The starting design was a helical minibinder of 67 residues, modelled with its first two helices lying against a TfoX/Sxy family protein from Pseudomonadota.

Target sequence: MSVSREFLDWVLELLAPLGAVAARRMFGGYGLFLDGLMFAIVVDDVVWFKTDSQNRERFVSIGEPPFTYQRNGKPAQLNFYRAPDEAFDAPHTLKPWARSAFEAALRASRAKSAPRPRKAVD

Starting binder sequence: MENYTKEEIEDVEILLYKFKDEAKEELGLKPSEPLSEEDRREIFEWVSWMSDDPELTRLLLDEVMNQ

The two are predicted to dock like this:
Amino acid sequence: MSVSREFLDWVLELLAPLGAVAARRMFGGYGLFLDGLMFAIVVDDVVWFKTDSQNRERFVSIGEPPFTYQRNGKPAQLNFYRAPDEAFDAPHTLKPWARSAFEAALRASRAKSAPRPRKAVD
Amino acid sequence: MENYTKEEIEDVEILLYKFKDEAKEELGLKPSEPLSEEDRREIFEWVSWMSDDPELTRLLLDEVMNQ
Repeated sequence: MSVSREFLDWVLELLAPLGAVAARRMFGGYGLFLDGLMFAIVVDDVVWFKTDSQNRERFVSIGEPPFTYQRNGKPAQLNFYRAPDEAFDAPHTLKPWARSAFEAALRASRAKSAPRPRKAVD
Repeated sequence: MENYTKEEIEDVEILLYKFKDEAKEELGLKPSEPLSEEDRREIFEWVSWMSDDPELTRLLLDEVMNQ
């Protein structure tokens, strides 16, 4: 079993101060959503927070690894980093890590939705 | 695919293969057994969210799922 219900419930309880976090089941684990944006995944009772260039160093500087996947012996890494163990001491210690992941999800959403200049030429 | 770099394409392909492999393992399917249309749609949604690129995901879905 890749994710226990007890672990998932515990994580959601700790995340409550962030807002109305929803967990959705996926193959291999769960995705965690806030305001319709996925900001974390839960795989094998480990939380992985979404990252980009703005928040990645926060994880790298304390030695947390990226989520990786191997296919046909070729490694690849995703833009999700392991949540540090000390973040789970209390909701207030988890919140800044989770917020940084949500902000990365927001930035990614805005980059893909950025308006193209259409009104100048048509 | 003219609007995408090789790296963008590979990132989405890796996610699609990841979910394909995990879906078949969870469902107890042999590698040669096809996923249902419902399960393929679920994989499309997850990869779209993880990659932030639903257009590229849609372009690559059939190629990956039909291997």

On binder helix 1, I14, L15, Y17 and K18 covered target Y69, R71, A76 and L78. Both helices enclosed the target's loop residue F27, while binder W46, W49 and M50, on helix 2, gathered around target M38. Binder E26, E45 and D52 formed salt bridges with target R25, R24 and K50, respectively.

Each design introduced replacements into the parent sequence, the best binder up to that point. All structures and binding effects were computed, and would need confirming by experiment.

## Design 1: I43F, W49V

The predicted effect of I43F and W49V on binding, judged against the parent sequence, was a large reduction. I43 had touched target F27, and W49 target R24, F33 and M38, but the variant could not be placed reliably. Crowding at position 43 or lost surface at 49 were both possible causes.

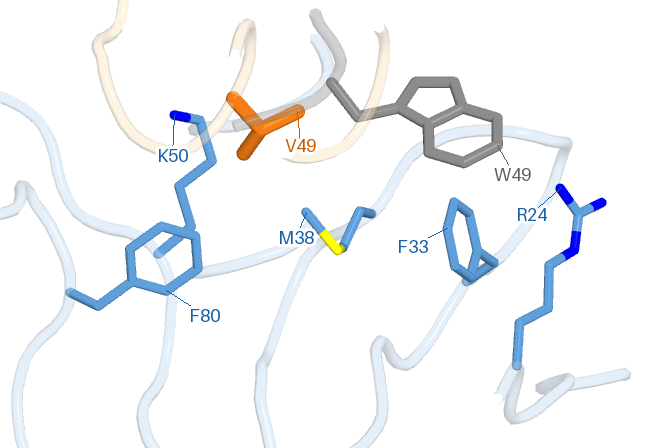
W49V near target R24, F33 and M38, with the old side chain gray, the new one orange and target residues blue. These views use one predicted model apiece and draw its polar contacts as dashes; the description keeps to bonds found in a majority of the models.

## Design 2: K18G, E22H

The model indicated that K18G with E22H weakened the interface. Packing between K18 and target Y69 gave way to a backbone hydrogen bond, and H22 reached the same tyrosine. Glycine may have destabilized the helix, although the two replacements were not separated.

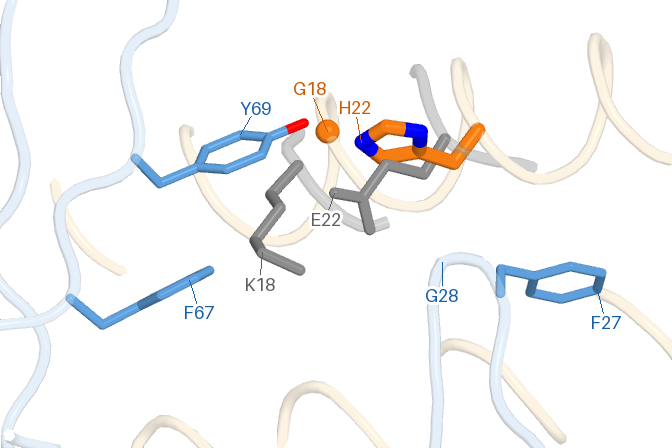
K18G and E22H beside target F27, G28 and Y69.

## Design 3: M50A

In the prediction, M50A appeared to compromise binding. Methionine had rested against target M38, whereas alanine made a backbone hydrogen bond to target K50. A lone methyl group probably left this hydrophobic site underfilled.

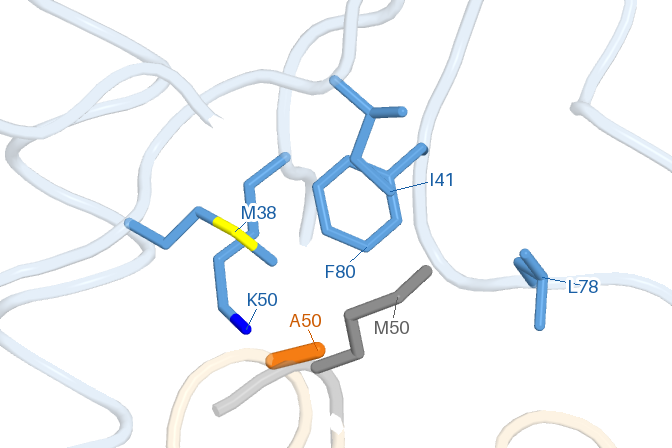
M50A among target M38, I41, K50 and F80.

## Design 4: K18W, A23F

The computed effect of K18W and A23F was a reduction in binding. W18 spread beyond target Y69 to F67 and L78, and F23 still met target F27. However, binder D39 and I43 lost that ring, and binder E26 its salt bridge to target R25. The added bulk may have disturbed the fit around the loop.

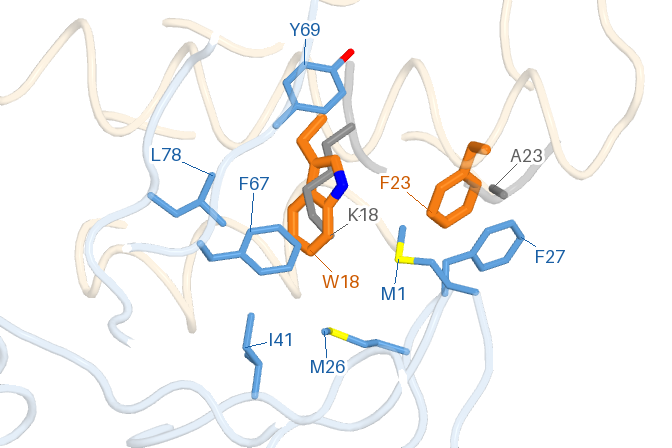
K18W and A23F with target F27, F67, Y69 and L78.

## Design 5: E7Q

According to the model, E7Q strengthened the interface, and it entered the parent sequence. Glutamate had made no lasting contact, and glutamine only grazed target P75. The replacement removed a negative charge, but the contacts did not explain the gain.

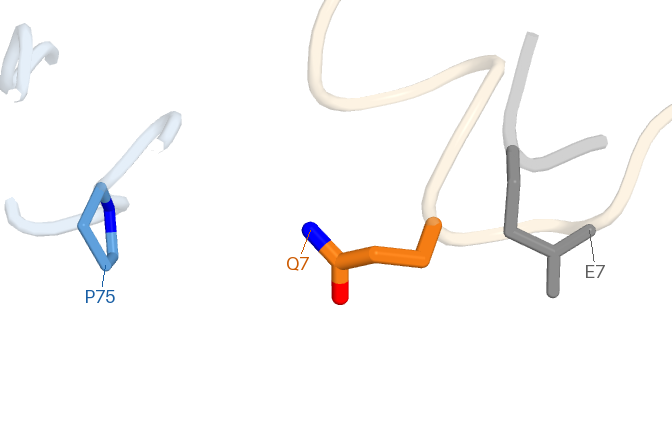
E7Q near target P75.

## Design 6: I14V, M50L

I14V with M50L appeared neutral for predicted binding, and neither was kept. V14 preserved the contacts with target Y69, K74 and A76. L50 retained target M38 and I41 and added L78 and F80, yet this broader packing brought the pair no net advantage.

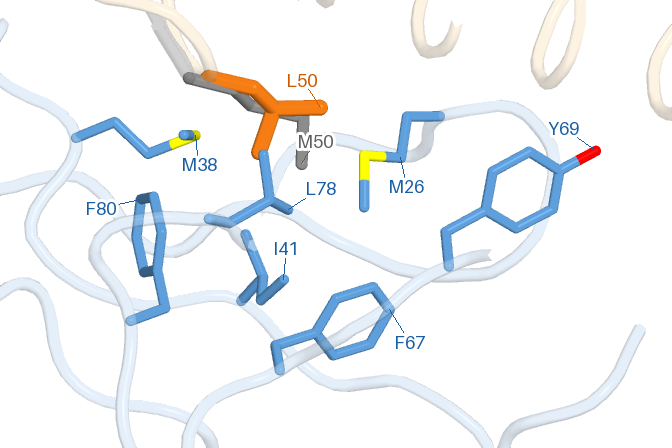
M50L among target M38, I41, L78 and F80.

## Design 7: W49E

The modelled effect of W49E on binding was neutral, so the parent sequence stood. Glutamate gave up target R24 and F33, kept M38, and joined binder D52 in forming new salt bridges to target K112. Charge pairing may have offset the lost aromatic surface.

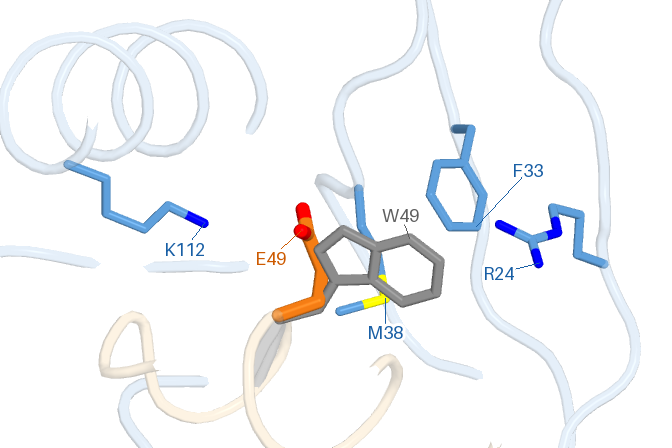
W49E with target R24, F33, M38 and K112.

## Design 8: F19G, E55H

The model indicated that F19G with E55H greatly weakened the interface, and it found no dependable binding geometry. F19 had lain against target M26 and F27, while E55, on helix 3, had no steady partner. Trading an interface ring for flexible glycine seemed the likelier cause, though it was not tested alone.

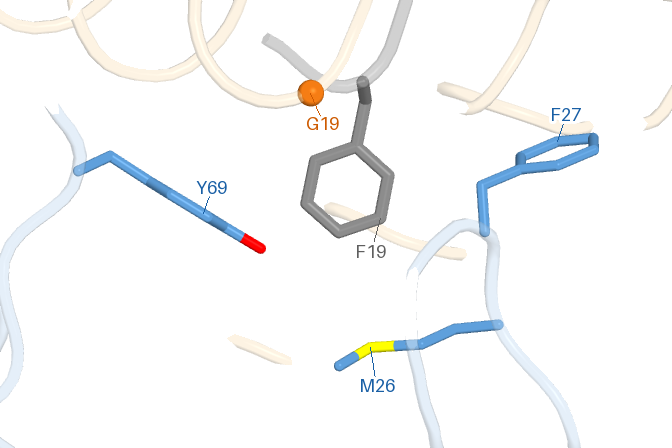
F19G near target M26 and F27, with the variant laid onto the parent's pose.

## Design 9: D52T

D52T appeared to compromise computed binding. Aspartate in this binder loop had paired with target K50; threonine instead leaned on target A108, and the binder shifted. A new salt bridge from binder E8 to target R116 did not make up the loss, suggesting that the carboxylate had helped position the binder.

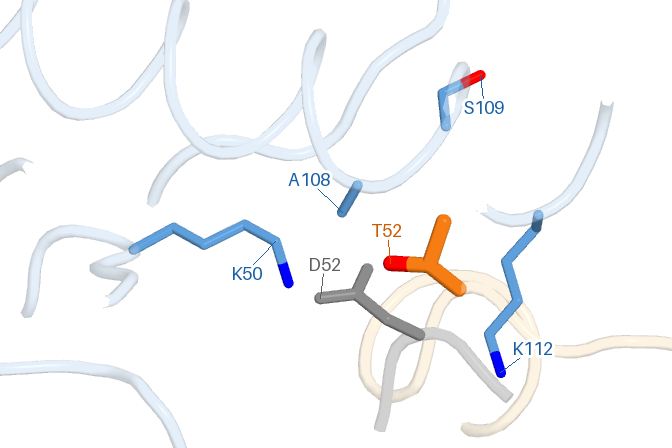
D52T beside target K50, A108 and K112.

## Design 10: K18N, F19M

Judged against the parent sequence, the predicted effect of K18N and F19M was an improvement, and both were carried forward. N18 stayed against target Y69 and hydrogen bonded to the backbone of target Q70, a residue that binder I14 now also touched. M19 kept target F27 but lost M26, and binder M50 drew away from target M38. A short amide plausibly suited the strand's backbone, but neither replacement could be credited alone.

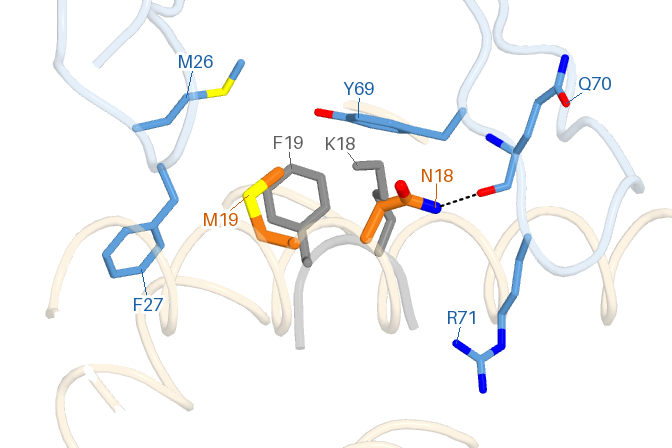
K18N and F19M with target M26, F27, Y69 and Q70.

## Design 11: L27Y

In the model, L27Y weakened the interface. Both side chains met target F27, so the contacts offered no clear reason. The larger, more polar tyrosine perhaps fitted less well there.

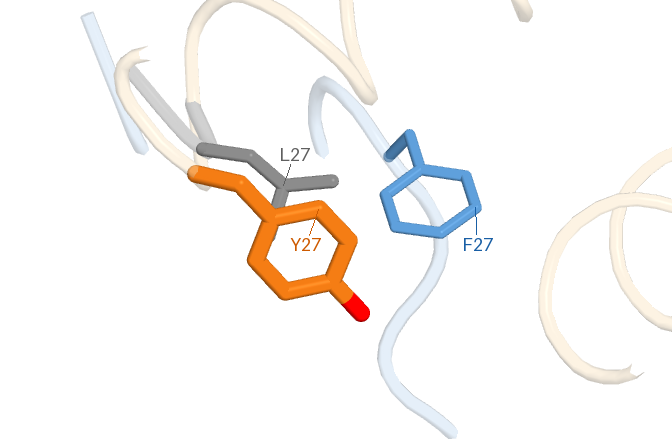
L27Y against target F27.

## Design 12: N3F, D11Y, N18V, D39Y

Together, N3F, D11Y, N18V and D39Y appeared to compromise predicted binding. F3 reached target R116, R118 and K119, Y11 exchanged target A76 for L78 and N79, and Y39 remained on target F27. Valine could not reproduce the hydrogen bond to target Q70, and binder I14 lost target Y69, Q70 and R71. These central losses may have outweighed the new contacts.

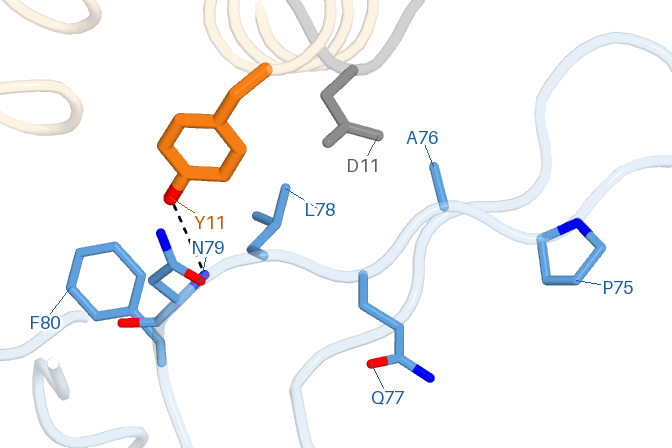
D11Y near target A76, L78 and N79.

## Design 13: Y17R, E26D, D52S, E55G

The computed effect of Y17R, E26D, D52S and E55G was a large reduction in binding, with no reliable placement on the target. Arginine put a positive charge where tyrosine had met target R71, aspartate shortened the partner of target R25, and serine removed the charge paired with target K50 and K112. Any of these, or glycine in helix 3, could have contributed.

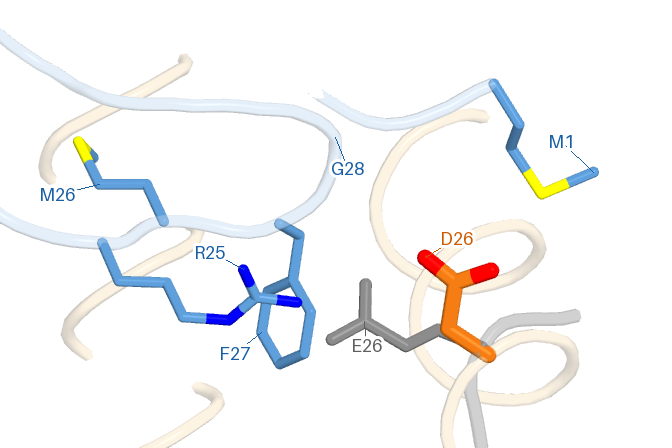
E26D beside target R25 and F27.

## Design 14: I14Y

The model indicated that I14Y severely weakened the interface. Isoleucine had nestled among target Y69, Q70, R71, K74 and A76, of which tyrosine retained only R71. Binder N18 also lost its hydrogen bond to target Q70, and binder W46 its contact with target R25. The ring was probably too large to let helix 1 settle.

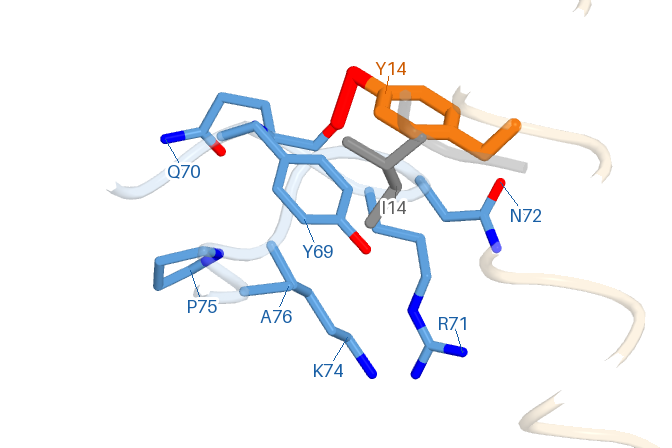
I14Y among target Y69, Q70, R71, K74 and A76.

## Design 15: E22A

E22A appeared neutral in the binding prediction and was not adopted here. Alanine touched target F27 as glutamate had, suggesting that this contact needed neither length nor charge.

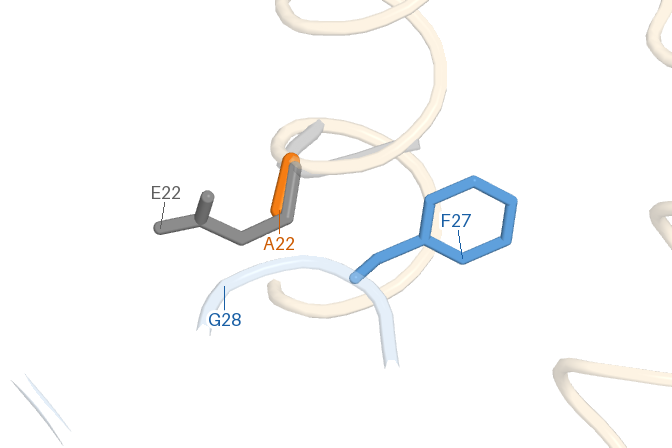
E22A next to target F27 and G28.

## Design 16: L15V, E22A, W49L, M50L

The modelled effect of L15V, E22A, W49L and M50L on binding was an improvement, and all four were kept. Where methionine had made only glancing contact, L50 sat against target M38, I41, L78 and F80. L49 retained target F33 and M38, V15 kept target Y69 but released L78, and A22 stayed on target F27. Binder E45 lost its salt bridge to target R24. The leucines may have fitted the hydrophobic patch better, but E22A and M50L had each appeared in a neutral design, so the gain could be assigned only to the combination.

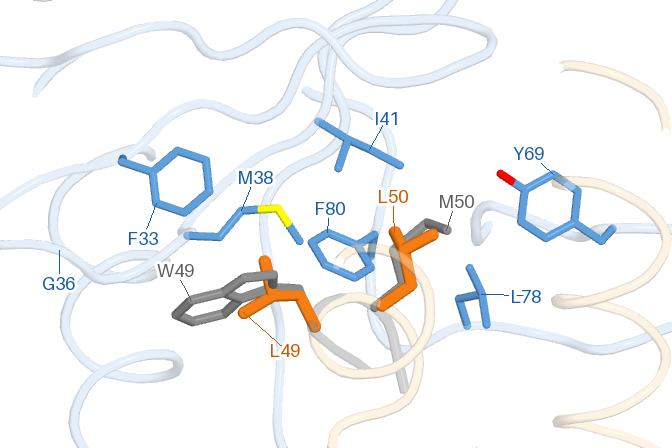
W49L and M50L against target F33, M38, I41, L78 and F80.

## Design 17: K20R

According to the model, K20R left the interface about as strong as before, and it was not retained. Lysine had lacked a steady partner, whereas arginine approached the like charge of target R71. Binder V15 meanwhile reached target L78, possibly offsetting any repulsion.

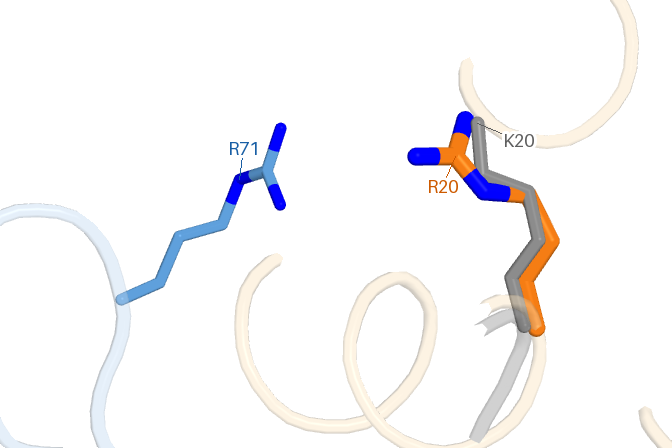
K20R near target R71.

## The resulting binder

Design 16 was the best overall, with predicted binding far better than that of the starting design. It carried E7Q, L15V, K18N, F19M, E22A, W49L and M50L.

Final binder sequence: MENYTKQEIEDVEIVLYNMKDAAKEELGLKPSEPLSEEDRREIFEWVSLLSDDPELTRLLLDEVMNQ

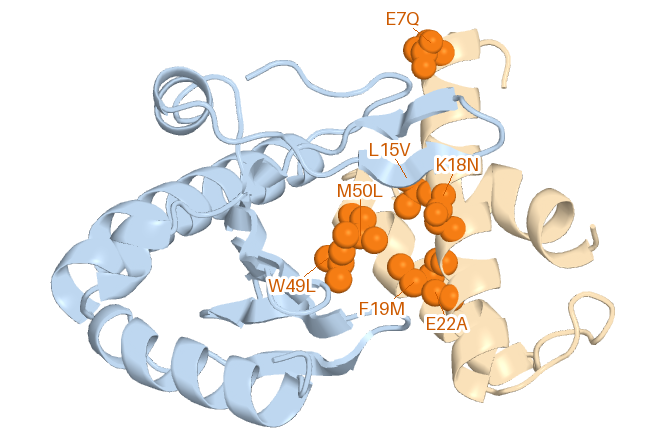
The final complex, with the target pale blue, the binder pale orange and side chains that differed from the start as orange spheres.

The predictions favored compact hydrophobic side chains supported by a few polar links. Along target Y69 to A76, they favored isoleucine at binder position 14, with valine apparently tolerated, accompanied by binder Y17 and a hydrogen-bonding N18. Target F27 was best enclosed by binder M19, A22, A23, L27 and I43, most of them modest in size and none aromatic. Around target M38, the preferred arrangement placed leucines at binder positions 49 and 50 beside W46, which made extensive contacts but was never replaced. Acidic binder residues at 26 and 52 matched target R25, K50 and K112, with the clearest evidence for D52.

Single replacements argued against tyrosine at binder positions 14 and 27, alanine at 50 and loss of the charge at 52. Less directly, combined replacements argued against glycine at 18 or 19 and phenylalanine at 23 or 43.